Substitutions in a minibinder against an HI0074 family protein

The target was a nucleotidyltransferase substrate binding protein of the HI0074 family, from unclassified Candidatus Dependentiae, possibly a single domain of it. Its site was a largely helical surface bearing charged, polar and hydrophobic side chains. All structures and binding effects described here were computed, and none was measured.

Target sequence: MEILNERFFSTKKSLARFKESIDRLKNCTQESDRSFFRDSVVQRFEFTYEVFWKFLRAYLDQKRALDVSQIGNPRTTFRAAHLEALLSIQELEDCLKMIEDRNQTSHTYDETFAEELANQTQLYATLIETILSRLTL

Starting 90-residue minibinder: DDEEASEEEQDNVPDAILDILVKAGDNLDEAFALLKRVAREQRAAGSSAAEIIEAQYRHGIEFFREKGNEEIARAVEEALEEYLRERRRQ

The two are predicted to dock like this:
């Protein structure tokens, strides 16, 4: 399907930009620039998370005939993906943790939380990449 | 069970806008940041969910017009018109 292919490509493009921001933060040598790179990592995590779960929702709708009542939010989407054998149980647990981290970014920006999240983002980038690599369109 | 309530606290950008932003190219990061900021400001001001969504559409239209990207601005405008039609049905 053209729309599903477009969303898959967009998710991969977003993931690449997210991974780039992680690499830039890791390689940052000037402390005065660190907060800028950290904030970029967090924002690219947020965008990549949104396109990723919505791509999975579209995938389940089109490839597994689930409808919006079964996959109307990130939690139900990730659980359905696991039930459809697209995620391992560990990957489901990691996606559920990712929901919690994404929710926290929506409230009050907290530099301590942003720093902790930035340190975890490599795991989320790897998680998303691994899941995407197994999907057939 | 209240796990689903925590997901409603995200400063989400509407699906229709997100789909358009994916196609926006160079301005994507700046547009996404703007729309999240609009949502936070509207929520802090006590706006309803519907008012927040409408504000995001309107700011998105203005953003892309100021950037000279009329094609994207019109796409967001059309999405707003559809959203308003759907809201009136409810």
């Amino acid at each position: 399907m053209e729309i599903l292919n477009e969303r898959f490509f967009s998710t991969k493009k977003s993931l690449a930009r997210f991974k780039e921001s992680i690499d830039r933060l890791k390689n940052c040598t000037q402390e005065s620039d660190r907060s800028f790179f950290r904030d970029s990592v967090v924002q690219r995590f947020e965008f990549t998370y949104e396109v990723f779960w919505k791509f999975l929702r579209a995938y389940l709708d089109q490839k597994r005939a689930l409808d919006v009542s079964q996959i109307g939010n990130p939690r139900t989407t990730f659980r359905a993906a696991h039930l459809e054998a697209l995620l391992s149980i560990q990957e489901l647990e990691d996606c559920l943790k990712m929901i919690e981290d994404r929710n926290q970014t929506s409230h009050t920006y907290d530099e301590t939380f942003a720093e902790e999240l930035a340190n975890q983002t490599q795991l989320y980038a790897t998680l998303i990449e691994t899941i995407l690599s197994r999907l057939t369109l | 069970d209240d796990e689903e309530a925590s997901e409603e606290e995200q400063d989400n950008v509407p699906d229709a806008i997100l789909d358009i932003l994916v196609k926006a190219g160079d301005n994507l990061d700046e547009a996404f940041a703007l729309l999240k900021r609009v949502a936070r400001e509207q929520r802090a001001a006590g706006s309803s969910a519907a008012e927040i969504i409408e504000a995001q559409y309107r700011h998105g239209i203005e953003f892309f017009r100021e950037k000279g990207n009329e094609e994207i601005a019109r796409a967001v405008e059309e999405a707003l018109e559809e959203y308003l039609r759907e809201r009136r049905r409810q």

The binder faced the site with its N-terminal loop and first two helices. Each step altered the baseline, the best design so far, and was compared with it.

The first step combined Q10E and G25E, both in loops. Binder Gln10 had hydrogen-bonded to target Asn103, while Gly25 had no lasting contact. The variant was predicted to engage the target more strongly and became the baseline. Glu10 only grazed target Ser106 and His107, but Glu25 formed a salt bridge with target Lys13, a plausible though unisolated source of the gain.

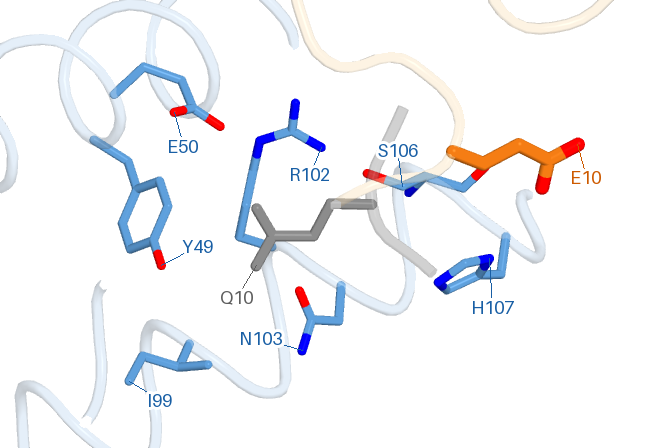
Q10E near target Asn103, Ser106 and His107, with the old side chain gray, the new one orange and target residues blue. Throughout, dashed lines are the polar contacts of just the one model drawn; a bond that most other predictions lack is treated as absent in the text.

Next came L21M and E25L. Leu21, in the first helix, had rested against target Phe47, and Glu25 had paired with target Lys13. With both in place, predicted binding was far weaker, and the baseline stood. No reliable bound arrangement emerged. Leucine cannot form a salt bridge and methionine is more flexible than leucine, so either might have contributed.

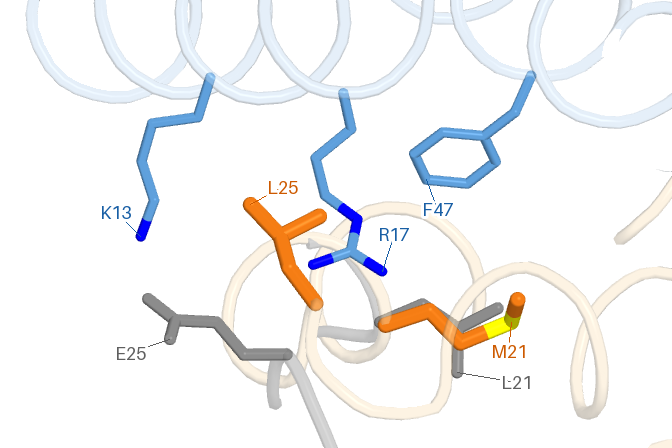
E25L and L21M with target Lys13, Arg17 and Phe47.

L18F enlarged a first-helix leucine that lay against target Phe47 and Lys54. It rendered the modelled binder less sticky and was dropped. Phe18 additionally reached target Glu50 and Val51, but binder Leu21 lost Phe47 and Asp15 no longer nestled against Lys54. The ring probably crowded its neighbours.

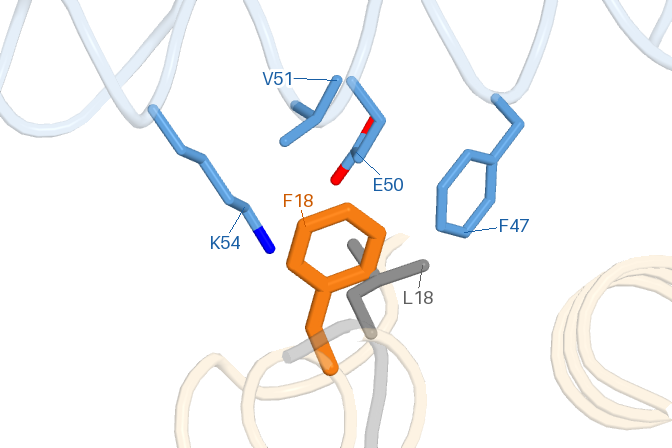
L18F with target Phe47, Glu50, Val51 and Lys54.

L18I replaced the same leucine, beside target Phe47 and Lys54, with its isomer. In silico, affinity hardly changed, and Leu18 was retained. Ile18 touched only Phe47, suggesting that a similarly sized aliphatic group against that ring sufficed.

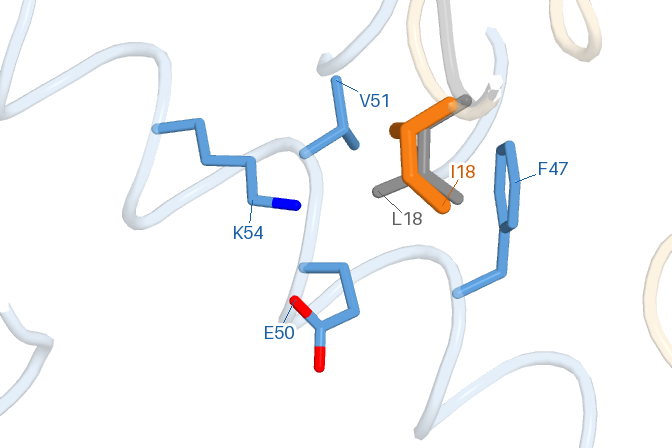
L18I with target Phe47, Glu50, Val51 and Lys54.

D11N and D29I followed. In the loop, Asp11 had paired with target Arg102 and hydrogen-bonded to Ser106, close to the like-charged Glu46. In the second helix, Asp29 had bridged target Arg17 and Arg44 and made a backbone hydrogen bond with Gln43. The variant showed reduced predicted binding and was set aside. The binder repositioned, with Asn11 skimming target Trp53 and Lys54, and Ile29 lying against Gln43 and Arg44. Losing the acid–arginine pairs was a likely cause.

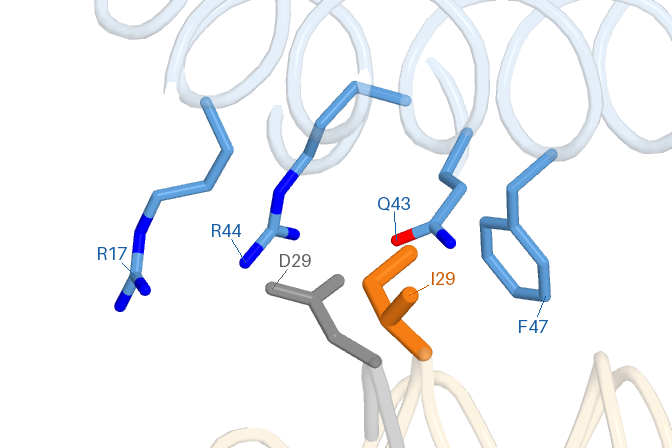
D29I with target Arg17, Gln43, Arg44 and Phe47.

D19T and K36L replaced the first-helix partner of target Arg7 and the second-helix partner of target Glu46. This variant was predicted to engage the target far less strongly and was not kept. Both salt bridges vanished, leaving only glancing contacts, and binder Asp11 lost target Arg102. Binder Asp15 picked up Arg7, apparently without compensating.

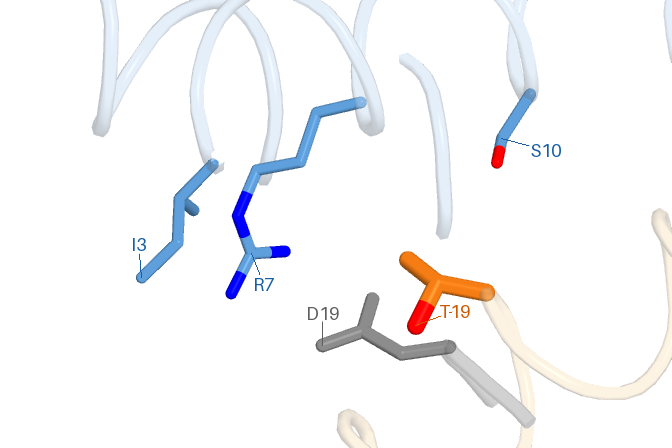
D19T with target Ile3, Arg7 and Ser10.

D11A and E25D altered the loop acids paired with target Arg102 and Lys13, respectively. With these in place, computed binding was weaker, so the baseline remained. The binder moved and Ala11 made no lasting contact, whereas Asp25 still reached Lys13 and added a backbone hydrogen bond with target Arg17. That pointed toward the loss of Asp11, without isolating it.

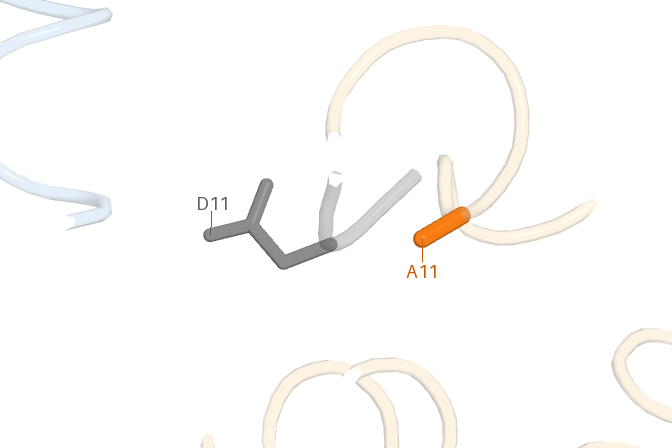
D11A, with the old binder superimposed on the new pose and no target residue near enough to draw.

D11Q and D15Q exchanged acids for amides. Asp11 had held target Arg102 and Ser106, and Asp15, in the first helix, had formed salt bridges with target Lys54 and Arg57. The pair made the modelled binder less sticky and was discarded. Gln11 fell out of contact, and Gln15 merely leaned on target Arg7 and Lys54. Neutral amides seemed poor stand-ins beside these basic residues.

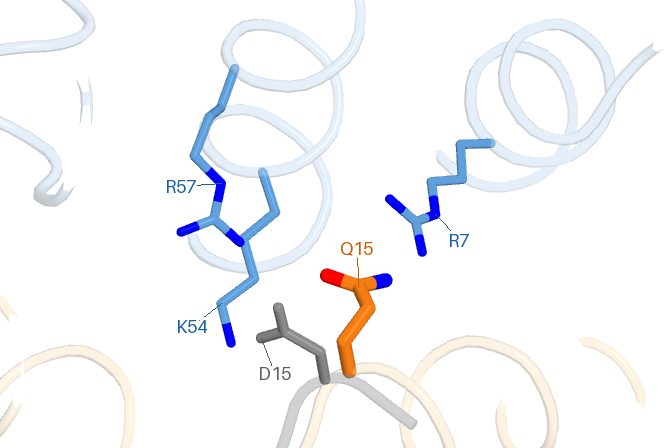
D15Q with target Arg7, Lys54 and Arg57.

D11E and L28F lengthened the acid at target Arg102 and Ser106 and enlarged a second-helix leucine touching target Arg17 and Phe47. Computed affinity fell, and neither was adopted. Both new residues kept those partners, but binder Asp29 lost its bridge to Arg17 and Asp15 its close fit against Lys54. The extra bulk may have disturbed nearby contacts.

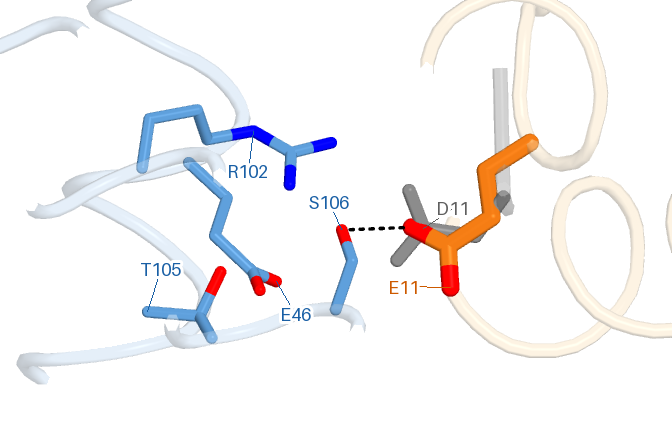
D11E with target Glu46, Arg102, Thr105 and Ser106.

E9L replaced a loop glutamate lying near the like-charged target Glu50. The variant showed improved predicted binding and became the baseline. Leu9 settled against target Arg102, Asn103 and Ser106, and binder Arg40 gained hydrogen bonds to the backbone of Thr105 and Ser106, although Asp11 lost its hydrogen bond to Ser106. Leucine probably both relieved repulsion and covered the nonpolar parts of these polar residues.

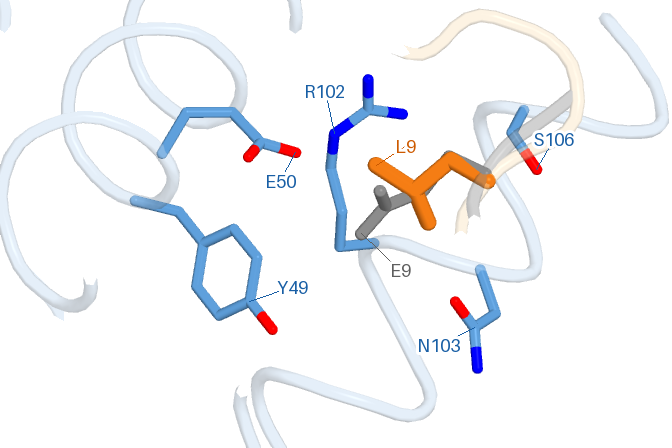
E9L with target Glu50, Arg102, Asn103 and Ser106.

A5L and V22S changed a loop alanine without lasting contacts and a first-helix valine touching target Ser10, Lys13 and Phe47. The variant was predicted to engage the target about as strongly as the baseline, which stayed. Leu5 remained unengaged, Ser22 made a backbone hydrogen bond with Lys13, and binder Lys23 paired with target Glu6. These polar contacts may have offset the lost packing.

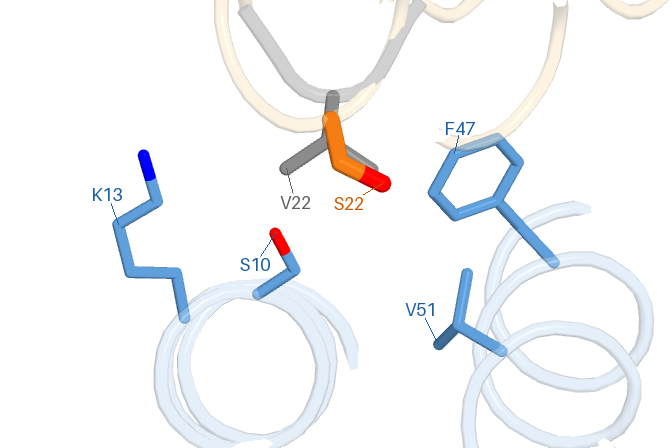
V22S with target Ser10, Lys13, Phe47 and Val51.

L28V and K36E shortened the leucine at target Arg17 and Phe47 and reversed the charge facing target Glu46. With both in place, predicted binding was far weaker, and the baseline was kept. Val28 touched only Phe47. Glu36 paired with target Arg102 but sat near Glu46 and Glu50, and the binder shifted, with Leu9 leaving Arg102. Repulsion among the acids plausibly contributed.

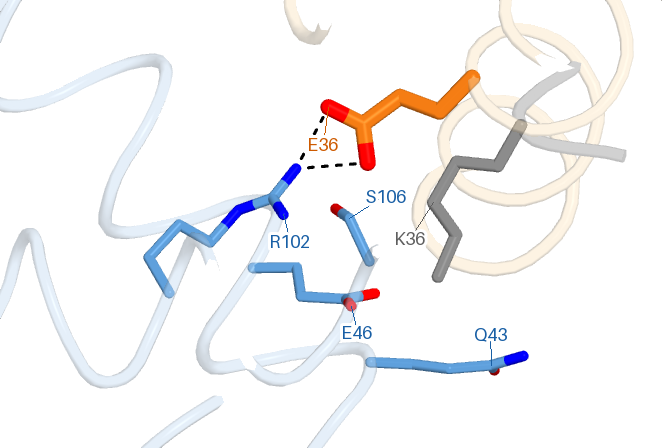
K36E with target Gln43, Glu46, Arg102 and Ser106.

A5M and K36Q revisited the unengaged alanine and the lysine paired with target Glu46. They left the modelled binder about as sticky as before and were not carried forward. Met5 found no partner, while Gln36 hydrogen-bonded to Glu46. A neutral donor thus appeared able to replace the positive charge.

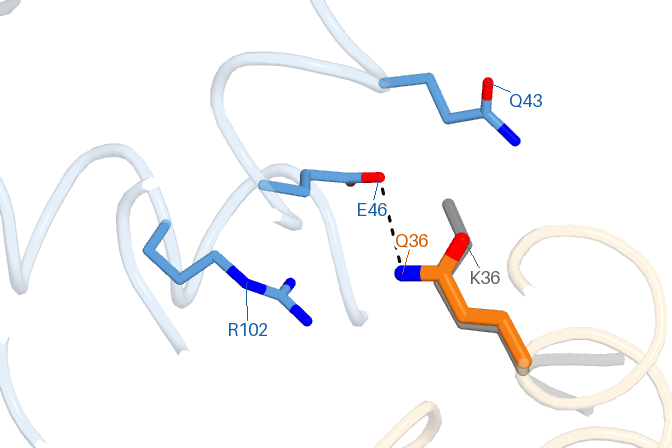
K36Q with target Gln43, Glu46 and Arg102.

L9E and E66R restored glutamate where leucine had touched target Arg102, Asn103 and Ser106, and reversed a third-helix charge with no lasting target contact. In silico, affinity dropped sharply, and both were rejected. Neither new residue engaged the target, and binder Arg40 lost its hydrogen bonds to the target backbone. This mirrored the E9L step, although Arg66 might have added to the loss.

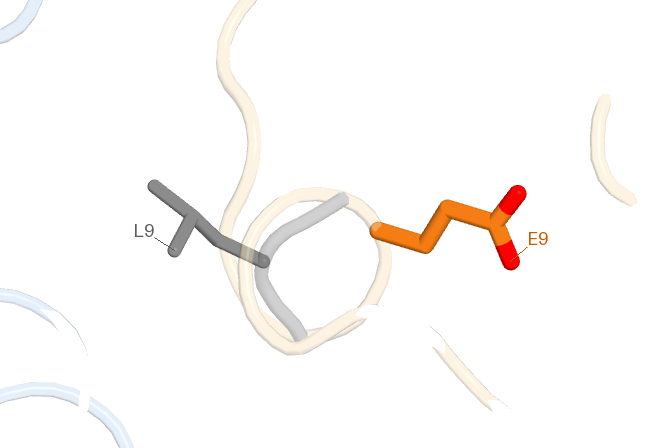
L9E, with the old binder superimposed on the new pose and no target residue near enough to draw.

Q56M changed a third-helix glutamine that had no persistent target contact. The variant showed greatly reduced predicted binding and was dropped. It could not be placed reliably on the target. Interface contacts did not explain this, though an effect on the binder's own fold was conceivable.

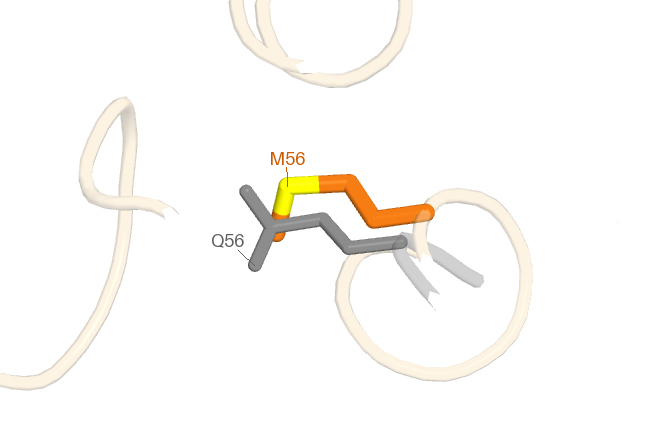
Q56M, with no target residue near enough to draw.

L9F and L18V replaced the leucine at target Arg102, Asn103 and Ser106 and the one at target Phe47 and Lys54. The variant was predicted to engage the target less strongly, leaving the baseline unchanged. The binder resettled, with Phe9 against target Pro74 and Val18 against Phe47 and Glu50. The ring may have fitted the leucine's niche poorly, but the smaller valine could also have mattered.

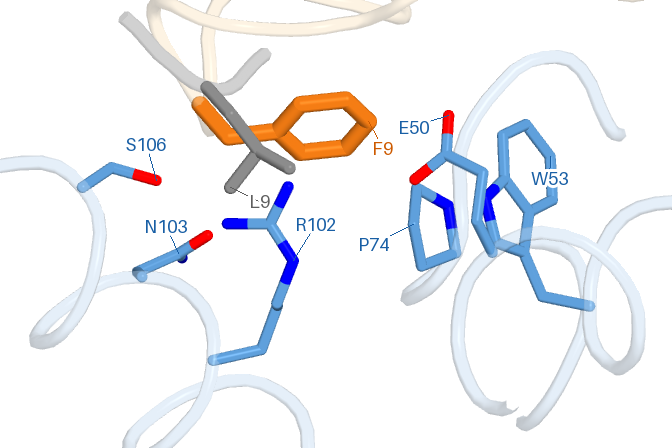
L9F with target Pro74, Arg102, Asn103 and Ser106.

D29S altered the acid bridging target Arg17 and Arg44 beside Gln43. With it in place, computed binding was far weaker, and Asp29 stayed. Ser29 hydrogen-bonded to Gln43 but formed no salt bridge. As a lone substitution, it strongly suggested that the arginines needed a negative partner, consistent with the earlier variant containing D29I.

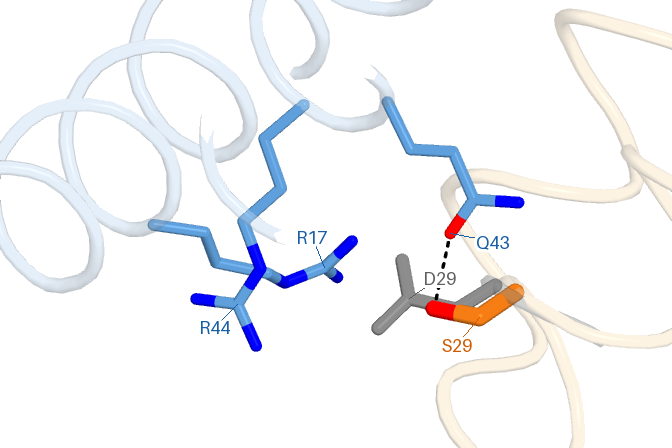
D29S with target Arg17, Gln43 and Arg44.

L9F was then paired with R40I. Leu9 had covered target Arg102, Asn103 and Ser106, and Arg40, in the second helix, had hydrogen-bonded to the backbone of target Thr105 and Ser106. The pair rendered the modelled binder much less sticky and was discarded. Phe9 lay against target Glu50 and Arg102, and Ile40 only brushed Ser106. Isoleucine's side chain cannot donate hydrogen bonds, which probably mattered, though Phe9 could share the blame.

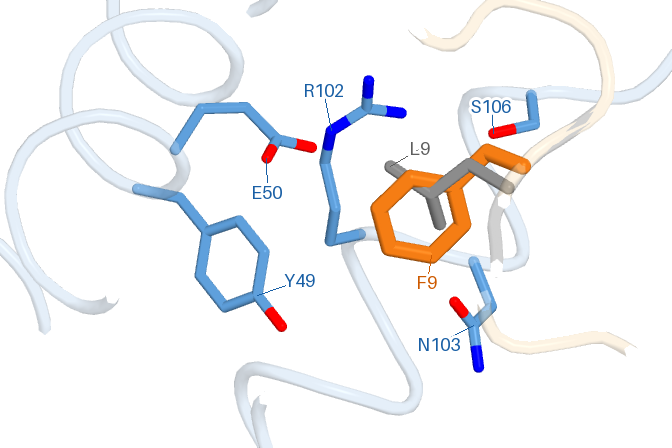
L9F with target Glu50, Arg102, Asn103 and Ser106.

V22S was combined with N27L, changing the valine at target Ser10, Lys13 and Phe47 and a second-helix asparagine without lasting target contact. In silico, affinity rose, and this variant became the baseline. Ser22 only grazed the valine's former partners and Val51, while Leu27 stayed unengaged, so contacts did not explain the gain. Leucine might have steadied the helix, but N27L was never tested alone.

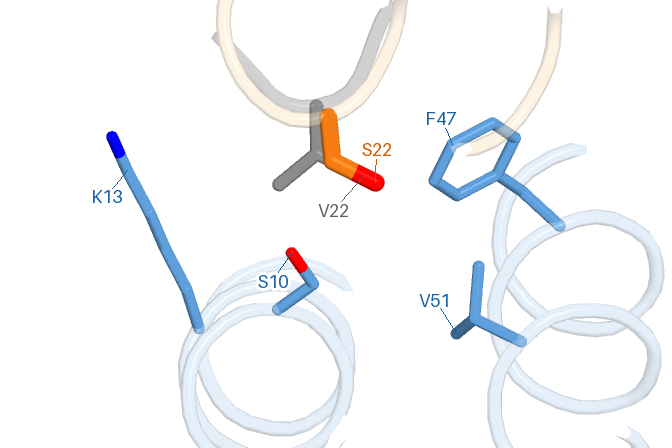
V22S with target Ser10, Lys13, Phe47 and Val51.

This last baseline was the best design overall, carrying E9L, Q10E, V22S, G25E and N27L. It was predicted to bind far better than the starting binder, with a confidently modelled interface.

Final sequence: DDEEASEELEDNVPDAILDILSKAEDLLDEAFALLKRVAREQRAAGSSAAEIIEAQYRHGIEFFREKGNEEIARAVEEALEEYLRERRRQ

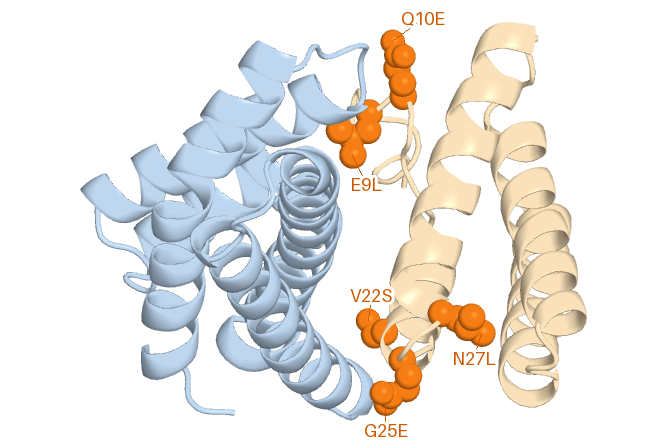
The final complex, with the target pale blue, the binder pale orange and side chains differing from the start as orange spheres.

Taken together, the predictions favored a hydrophobic centre ringed by complementary charges. Target Phe47 was covered by binder Leu18, Leu21, Leu28 and Phe32, with leucine or isoleucine suiting position 18. Leucine was also preferred at binder position 9, against target Arg102, Asn103 and Ser106. The clearest charge preference was for binder Asp29 between target Arg17 and Arg44. Paired substitutions lent less direct support to binder Asp11 at target Arg102, Asp15 at Lys54 and Arg57, Asp19 at Arg7, and Glu25 at Lys13. Hydrogen-bond donors were favored on the second helix: lysine or glutamine at 36 facing target Glu46, and arginine at 40 facing the backbone of Thr105 and Ser106.

The predictions argued against neutralizing those binder acids, placing acids at 9 or 36 near target Glu50 and Glu46, and putting phenylalanine at 18 or, less certainly, at 9 or 28. They also favored keeping binder Gln56 over methionine, even though it made no lasting contact with the target.